The target was the cell wall synthesis protein Wag31 from Saccharomonospora.

Target sequence: MSFTAEDIREIHFDNAPLGRRGYAKAEVDAFVTRIAETLEGEDDLTAAEVHHVQFGRPLLGRRGYDEQQVDEFLDAVEEQLANSNPLGRVPTRTRVHES

Starting minibinder sequence: SVKYLVEQFEYNLQQMLQIIEQVKQGKASPNYEQDYEKVLLKLIYYKEQLRVLEAAGLMSKEKEQFKQLKEEYARAESEYEALKKKLKKKKNNQ

The predicted pose of the binder on its target:
């Protein structure tokens, strides 16, 4: 699935399930903003940087974002970024890609 | 200082490129993936530190150098992933 920057800015994550702390919301939100900016050409996140990102836990008694939802989203973003220049060459945008 | 951080980023980028070249030549150490990962994590760290300084307006003379290094880093990262895919295909065809 291909995200636009607008899709990224409007993404929604549920709170972590009861009994789980989840990911700190402020840290996830900041990184999501960087993803949107990267798709707009205003930041330079790479697929490897998305792969390696780590988020802290919320303060005790606060609920973070659902880890699985965030992880699945970031996996999709990583795949999209990895495919934007797949051969390290000057790409032609008319190439038909395999699934 | 900004200059020092740019030099550290460049130094680690050269280590990344060296690992990639050794893999291409079949001369890489058995632990090259772990070595690559360590270098990559340093590059991610220095890139973030420099990004914060650039956003704060504390980078002027190094701005063009940093831009060029980031582009080279992104290309190296893409090249390494393509190389891993080729090596995986060779194993599957044996």
């Amino acid at each position: 699935m291909s995200f636009t920057a607008e899709d990224i800015r409007e993404i929604h994550f549920d709170n972590a399930p009861l009994g789980r702390r989840g990911y700190a919301k402020a840290e996830v939100d900041a990184f999501v903003t960087r993803i949107a900016e990267t798709l707009e050409g205003e930041d330079d996140l790479t697929a490897a940087e998305v792969h390696h990102v780590q988020f802290g836990r919320p303060l005790l008694g606060r609920r973070g974002y659902d880890e699985q939802q965030v992880d699945e989203f970031l996996d999709a973003v990583e795949e999209q970024l990895a495919n934007s220049n797949p051969l390290g060459r000057v790409p032609t945008r008319t190439r038909v890609h395999e699934s | 200082s900004v200059k020092y951080l740019v030099e550290q980023f460049e130094y680690n980028l050269q280590q990344m490129l060296q690992i990639i070249e050794q893999v291409k030549q079949g001369k890489a150490s058995p632990n090259y993936e772990q070595d690559y990962e360590k270098v990559l994590l340093k590059l991610i760290y220095y890139k973030e530190q420099l990004r914060v300084l650039e956003a704060a307006g504390l980078m002027s003379k190094e701005k063009e150098q940093f831009k060029q290094l980031k582009e080279e880093y992104a290309r190296a990262e893409s090249e390494y992933e393509a190389l891993k895919k080729k090596l995986k295909k060779k194993k599957n065809n044996q």

Every statement about binding here was inferred from computed structures, and nothing was measured.

The first design carried p.Leu40Ile, which was predicted to strengthen binding. In the binder's second helix, Leu40 had rested against target Ala48, whereas Ile40 only grazed target Ala48 and His52. Isoleucine is similarly hydrophobic but branches closer to the backbone, and that shape may have suited the site, although such light contacts did not explain the gain. This design replaced the starting sequence as the reference, the basis for further edits and comparisons.

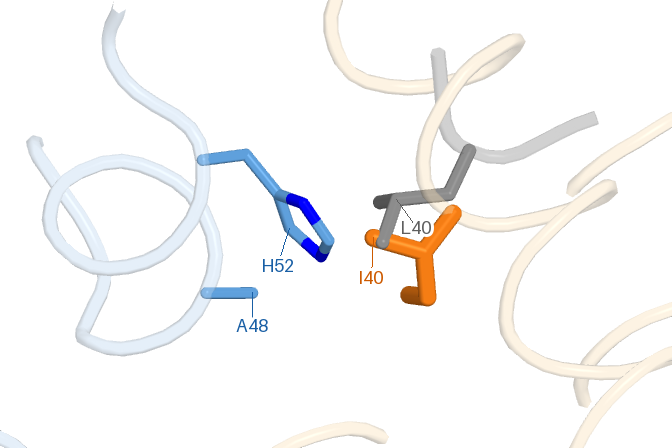
The p.Leu40Ile edit beside target Ala48 and His52, with the old side chain in gray, the new one in orange and target residues in blue. Here and below, any dashes link polar atoms that lie close in one sampled model; only those that persist from model to model count as bonds in the text.

The edit p.Glu37Ser was expected to reduce affinity sharply. Glu37, also in the binder's second helix, had formed a hydrogen bond with target His52. With serine there, the binder could not be placed on the target with confidence. Serine can make hydrogen bonds too, but was probably too short to reach the same partner. Glu37 was retained.

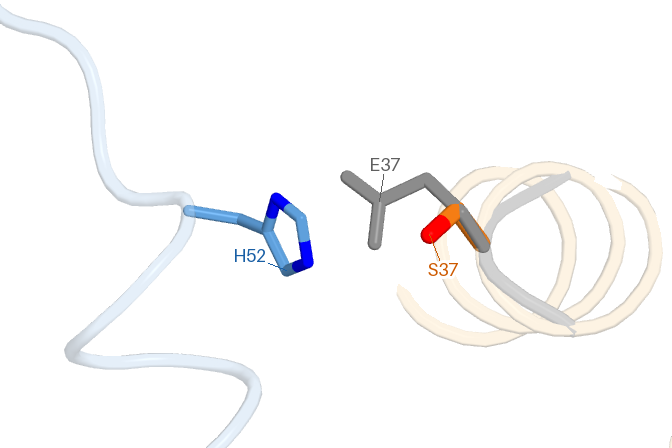
The p.Glu37Ser edit near target His52, with the variant overlaid on the reference pose.

Together, p.Arg75Tyr/p.Glu77Ser in the third helix were expected to enhance affinity. Binder Arg75 had only brushed target Leu87, while Tyr75 lay against target Pro91. Binder Glu77 had hydrogen-bonded to target Thr46 and to the backbone of Ala47 and Ala48, but Ser77 kept just a faint contact with Thr46. Binder Glu81 also gained packing against target Ala82. Aromatic rings often sit well on proline, so the new packing may have outweighed the lost hydrogen bonds, though neither edit could be credited alone. Both entered the reference.

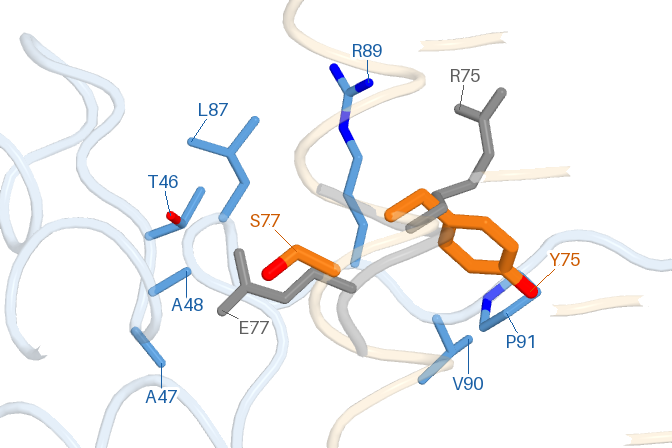
The p.Arg75Tyr/p.Glu77Ser edits among target residues including Thr46, Ala48, Leu87 and Pro91.

With p.Glu48Gln, predicted binding was essentially unchanged. Glu48 in the binder's second helix had made a salt bridge with target Arg34, which the neutral glutamine scarcely touched. Nearby, binder Arg51 gained a salt bridge with target Asp43, binder Lys47 drew near the like-charged Arg34, and binder Lys70 lost its packing against target Asp44. Either the original bridge contributed little or these changes balanced out. The edit was not carried forward.

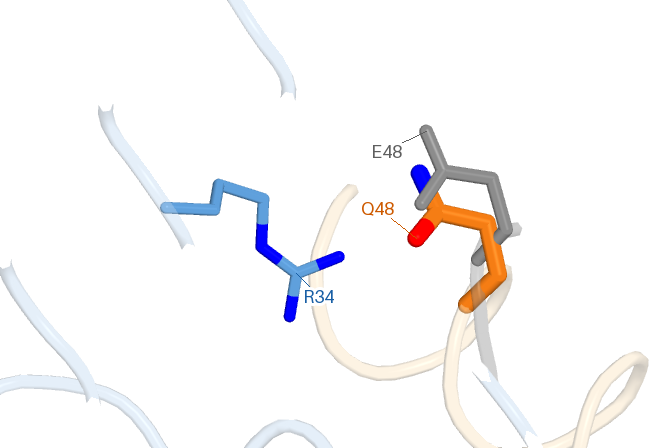
The p.Glu48Gln edit beside target Arg34.

The pair p.Ala74Arg/p.Ser77Ala was predicted to weaken binding. In the binder's third helix, position 74 exchanged a glancing contact with target Thr46 for packing against target Asp44, while Ala77 touched Thr46 as lightly as serine had. Binder Tyr75 added a contact with target Val90, and binder Lys47 came close to target Arg34. Repulsion between those positive charges, the bulk of the new arginine or the missing serine hydroxyl might have been responsible, but the contacts did not settle the matter. The reference stood.

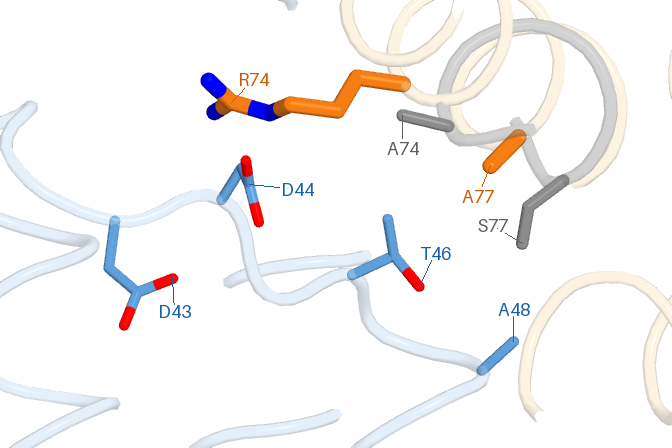
The p.Ala74Arg/p.Ser77Ala edits with target Asp43, Asp44, Thr46 and Ala48.

A design bearing p.Ile44Gln was expected to reduce affinity greatly. From the second helix, binder Ile44 had packed against target Glu49 and His52, and without it no reliable binding pose emerged. Even charged and polar residues offer surfaces for nonpolar packing, such as the methylene groups of glutamate and the face of a histidine ring. A flexible, polar glutamine probably covered these less well. Ile44 stayed.

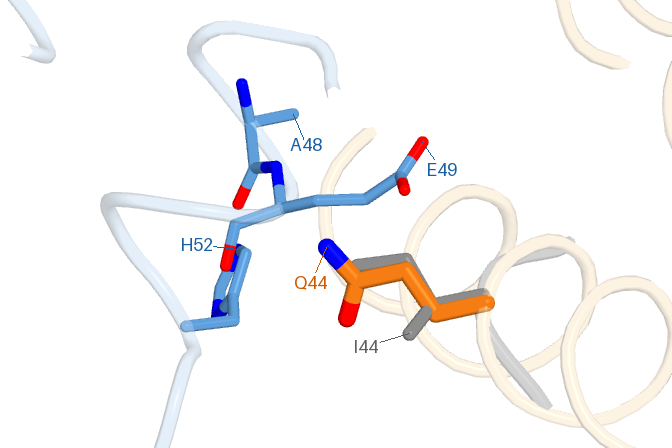
The p.Ile44Gln edit near target Ala48, Glu49 and His52, with the variant superimposed on the reference pose.

The edit p.Glu37Leu was predicted to weaken binding severely. The binder adopted a different pose, in which Leu37 lay against target Glu72 and the hydrogen bond from position 37 to target His52 was gone. Leucine is larger than serine but has no polar group on its side chain. Taken together, the two replacements suggested that this position needed both reach and hydrogen-bonding ability. The edit was discarded.

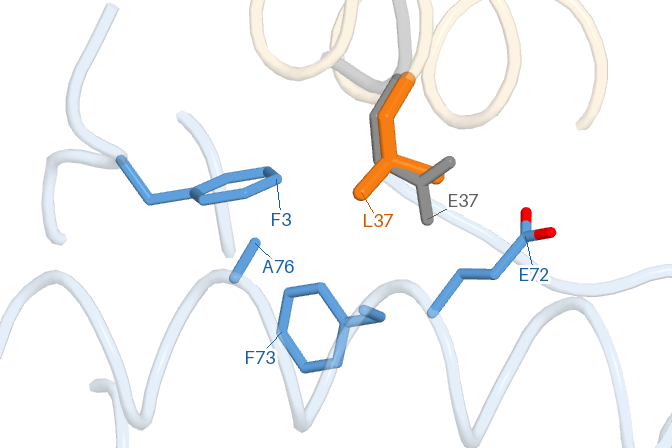
The p.Glu37Leu edit with target Phe3, Glu72, Phe73 and Ala76, with the reference binder laid onto the new pose.

Combining p.Leu41His/p.Ile44His was expected to reduce affinity substantially. These binder positions lay about one turn apart on the second helix, where both had packed against target His52 and Ile44 had also met target Glu49. The variant gave no trustworthy arrangement of the complex. Polar rings presumably made a poor substitute for the aliphatic patch, although the share of each edit was unknown. Neither was kept.

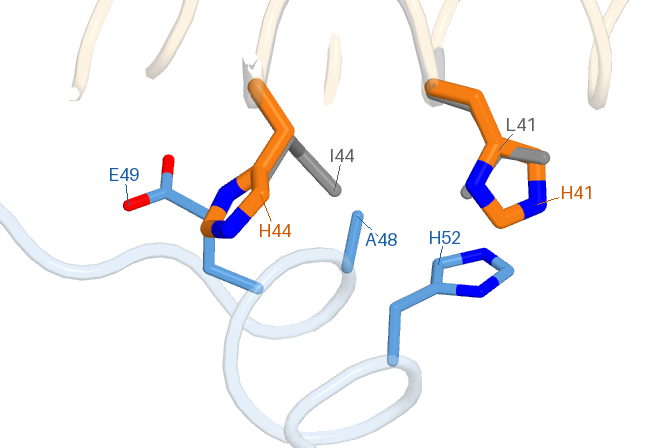
The p.Leu41His/p.Ile44His edits near target Ala48, Glu49 and His52, with the variant placed in the reference pose.

On its own, p.Leu41Phe was predicted to weaken binding markedly. Binder Phe41 still packed against target His52, as leucine had, but binder Tyr75 lost its packing against target Pro91. The larger, more rigid ring may have disturbed the fit elsewhere in the interface. Hydrophobic character alone was apparently not enough at this position, and the reference kept Leu41.

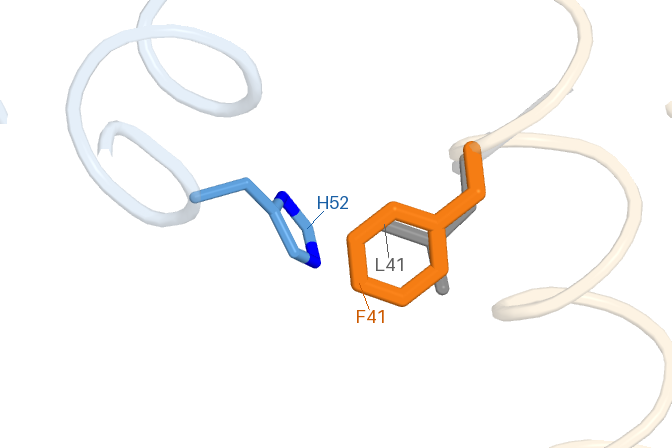
The p.Leu41Phe edit beside target His52.

The third-helix edit p.Lys70Arg was predicted to strengthen binding. Binder Lys70 had both packed against target Asp44 and formed a salt bridge with it, and Arg70 preserved the bridge without the packing. Elsewhere, binder Tyr73 gained packing against target Glu49, while binder Lys47 approached the positive charge of target Arg34. Arginine's flat guanidinium group can pair particularly well with a carboxylate, which may have contributed to the gain. This design became the reference.

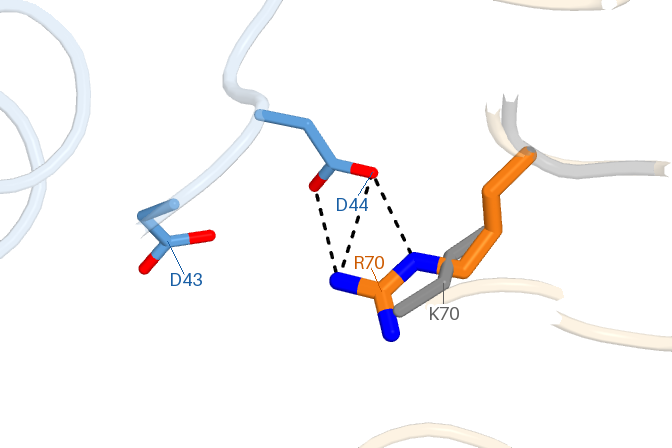
The p.Lys70Arg edit near target Asp43 and Asp44, with the earlier binder laid onto the new pose.

At the same position, p.Arg70Gln was expected to reduce affinity steeply. The salt bridge to target Asp44 gave way to a hydrogen bond. In addition, binder Glu48 lost its bridge to target Arg34, binder Arg51 lost its packing against that residue, and binder Tyr73 lost its hydrogen bond to target Thr46. A neutral partner for Asp44 seemed unable to hold the surrounding interface as a positive one had. Arg70 remained.

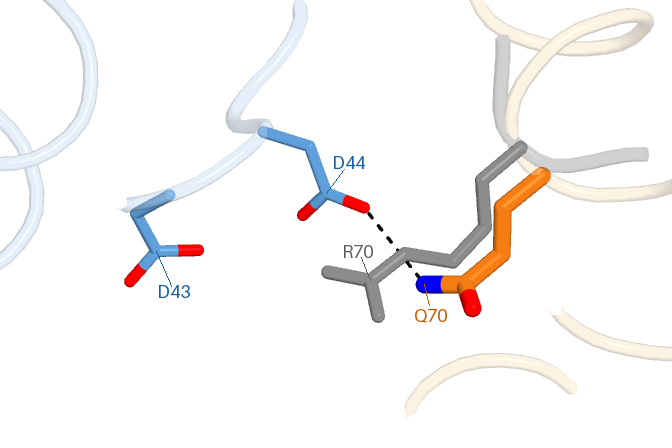
The p.Arg70Gln edit with target Asp43 and Asp44.

Introducing p.Tyr73Phe was predicted to weaken binding. Tyr73, in the binder's third helix, had made hydrogen bonds and packing contacts with target Thr46 and Glu49. Phenylalanine, which lacks the hydroxyl, kept only the packing against Thr46, and the bridge from binder Glu48 to target Arg34 also disappeared. New packing by binder Ile44, Arg70 and Tyr75 did not make up the difference. The hydroxyl thus appeared useful on this polar patch, and tyrosine was retained.

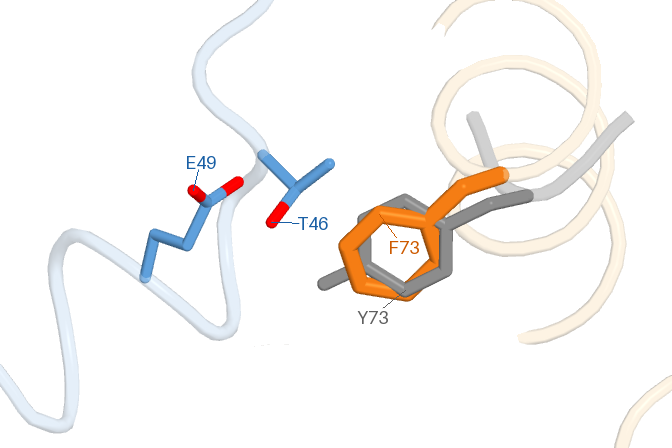
The p.Tyr73Phe edit beside target Thr46 and Glu49.

The charge reversal p.Arg70Asp was expected to reduce affinity by a wide margin. It put a negative side chain next to target Asp44, where there had been a salt bridge, and the pose shifted. Binder Arg51 picked up a bridge to target Asp43, while binder Glu48 lost its bridge to target Arg34. Repulsion was a likely cause, and the glutamine and aspartate results together pointed to a need for positive charge here. The reference was unchanged.

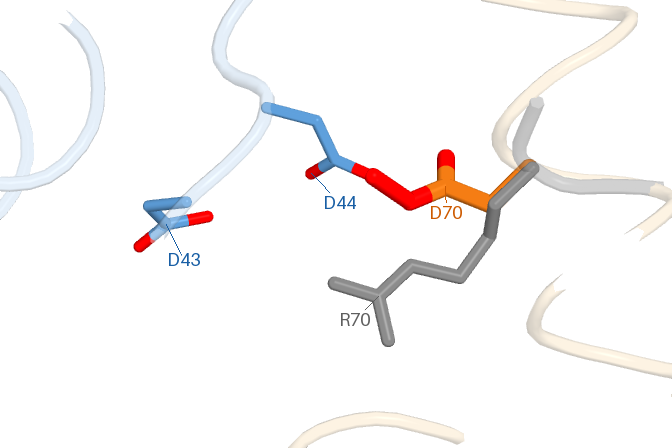
The p.Arg70Asp edit with target Asp43 and Asp44.

The edits p.Glu72Leu/p.Glu81Asp, both in the third helix, were predicted to weaken binding. Binder Glu72 had rested on target Pro91, whereas Leu72 merely skimmed target Pro91, Thr94 and Val96. Binder Glu81 had reached target Ala47 and Ala82, but the shorter aspartate packed only against Ala82. The hydrogen bond from binder Tyr73 to target Thr46 was lost as well. Looser packing at either edited site could have accounted for the decline, and both edits were dropped.

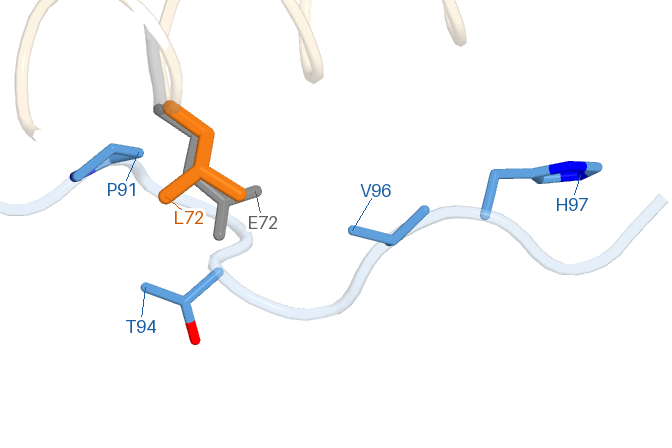
The p.Glu72Leu edit with target Pro91, Thr94, Val96 and His97.

Pairing p.Arg51His/p.Ala74Pro was expected to reduce affinity drastically. Arg51 in the binder's second helix had packed against target Arg34 despite their like charges, while binder Ala74 had made no consistent target contact. No dependable pose was obtained for the variant. Proline lacks the backbone amide hydrogen that a helix uses and could have distorted the third helix, but this design could not separate that effect from the loss of Arg51. The pair was set aside.

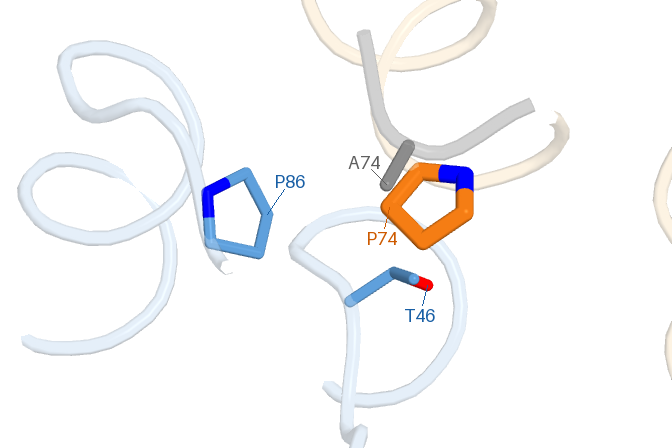
The p.Ala74Pro edit with target Thr46 and Pro86.

The combination p.Leu41Asp/p.Ile44Arg was predicted to weaken binding greatly. Charged side chains replaced the binder's nonpolar pair over target His52 and Glu49, and the binder's placement became uncertain. Although arginine might in principle have paired with Glu49, burying charges carries the cost of stripping away their water. The result agreed with the earlier signs that these positions favored aliphatic side chains, and neither edit was adopted.

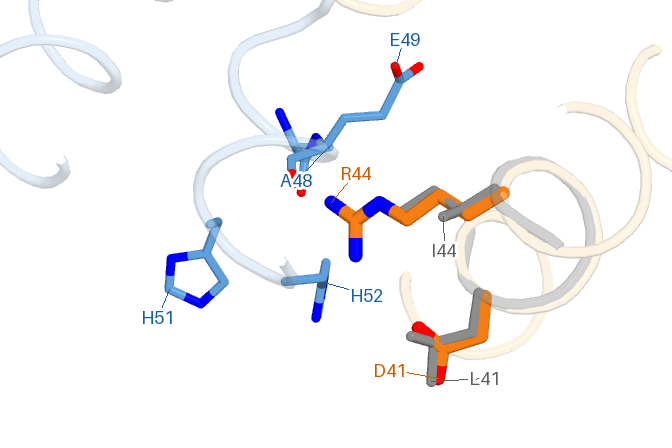
The p.Leu41Asp/p.Ile44Arg edits near target Ala48, Glu49, His51 and His52, with the variant overlaid on the reference pose.

A design with p.Lys47Gln/p.Glu72Gln was expected to reduce affinity sharply. From the second helix, binder Lys47 had formed salt bridges with target Asp44 and Glu49 and a hydrogen bond to the Asp44 backbone, while binder Glu72 had lain against target Pro91. The edited complex could not be modelled confidently. Removing the positive charge between the acidic target residues was a plausible cause, though neither edit was tested alone. Lys47 and Glu72 stayed.

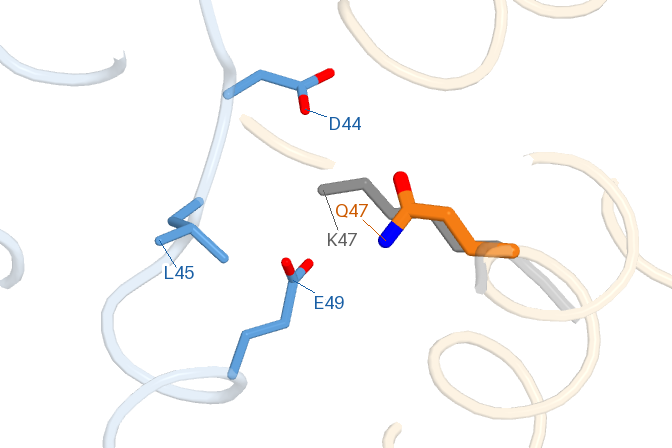
The p.Lys47Gln edit near target Asp44, Leu45 and Glu49, with the variant superimposed on the reference pose.

Made alone, p.Arg51His was predicted to weaken binding severely. Where binder Arg51 had packed against target Arg34, histidine made only slight contact with target Arg34 and Asp44. A new salt bridge from binder Glu72 to target Arg93 did not compensate. Arginines can stack despite their shared charge, and the longer side chain's packing may have outweighed any repulsion. This edit was therefore enough for a large predicted loss even without the proline at position 74, and it was rejected.

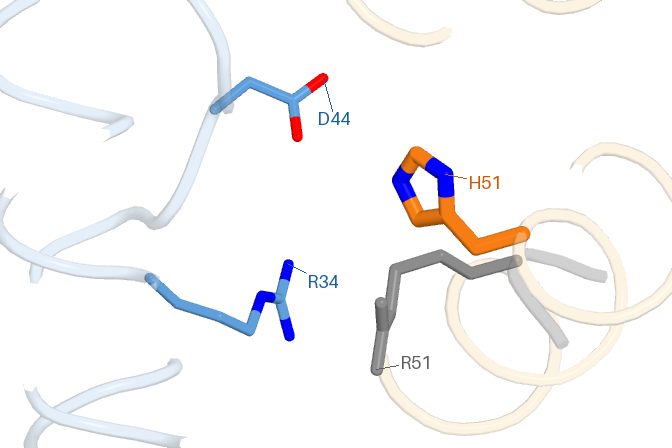
The p.Arg51His edit beside target Arg34 and Asp44.

The best design overall carried p.Leu40Ile/p.Lys70Arg/p.Arg75Tyr/p.Glu77Ser. Together these edits were expected to enhance affinity greatly over the starting minibinder, and the interface was predicted with confidence.

Final sequence: SVKYLVEQFEYNLQQMLQIIEQVKQGKASPNYEQDYEKVILKLIYYKEQLRVLEAAGLMSKEKEQFKQLREEYAYASSEYEALKKKLKKKKNNQ

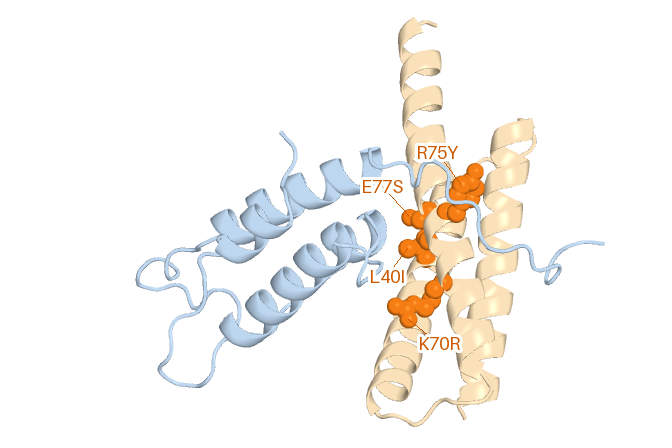
The whole final complex, with the target in pale blue, the binder in pale orange and side chains that differ from the start as orange spheres.

The predictions favored a binder whose second helix covered target Glu49 and His52 with aliphatic side chains, Leu41 and Ile44, and reached His52 with a long hydrogen-bonding partner, Glu37. Isoleucine was preferred to leucine at neighboring position 40. The target's acidic residues were best met by positive charge, with binder Arg70 pairing with Asp44 and binder Lys47 bridging Asp44 and Glu49, although Lys47 was changed only in a paired edit. Binder Arg51 was favored against target Arg34 despite the like charge, whereas binder Glu48 could become glutamine with little predicted effect.

Along the third helix, the models preferred Tyr73, with its hydroxyl, against target Thr46 and Glu49. They also favored binder Tyr75 and Ser77 as a pair, with the ring on target Pro91 and the small side chain by Thr46. Binder Glu72, Ser78, Glu81 and Lys85 extended the final interface to target Pro91, Ser84, Ala82 and Asn83, respectively, but their individual contributions were not established. The predictions argued against polar or charged residues at binder positions 41 and 44, a bulky ring at 41, a short or nonpolar side chain at 37, histidine at 51, and neutralizing or reversing the charge at 70.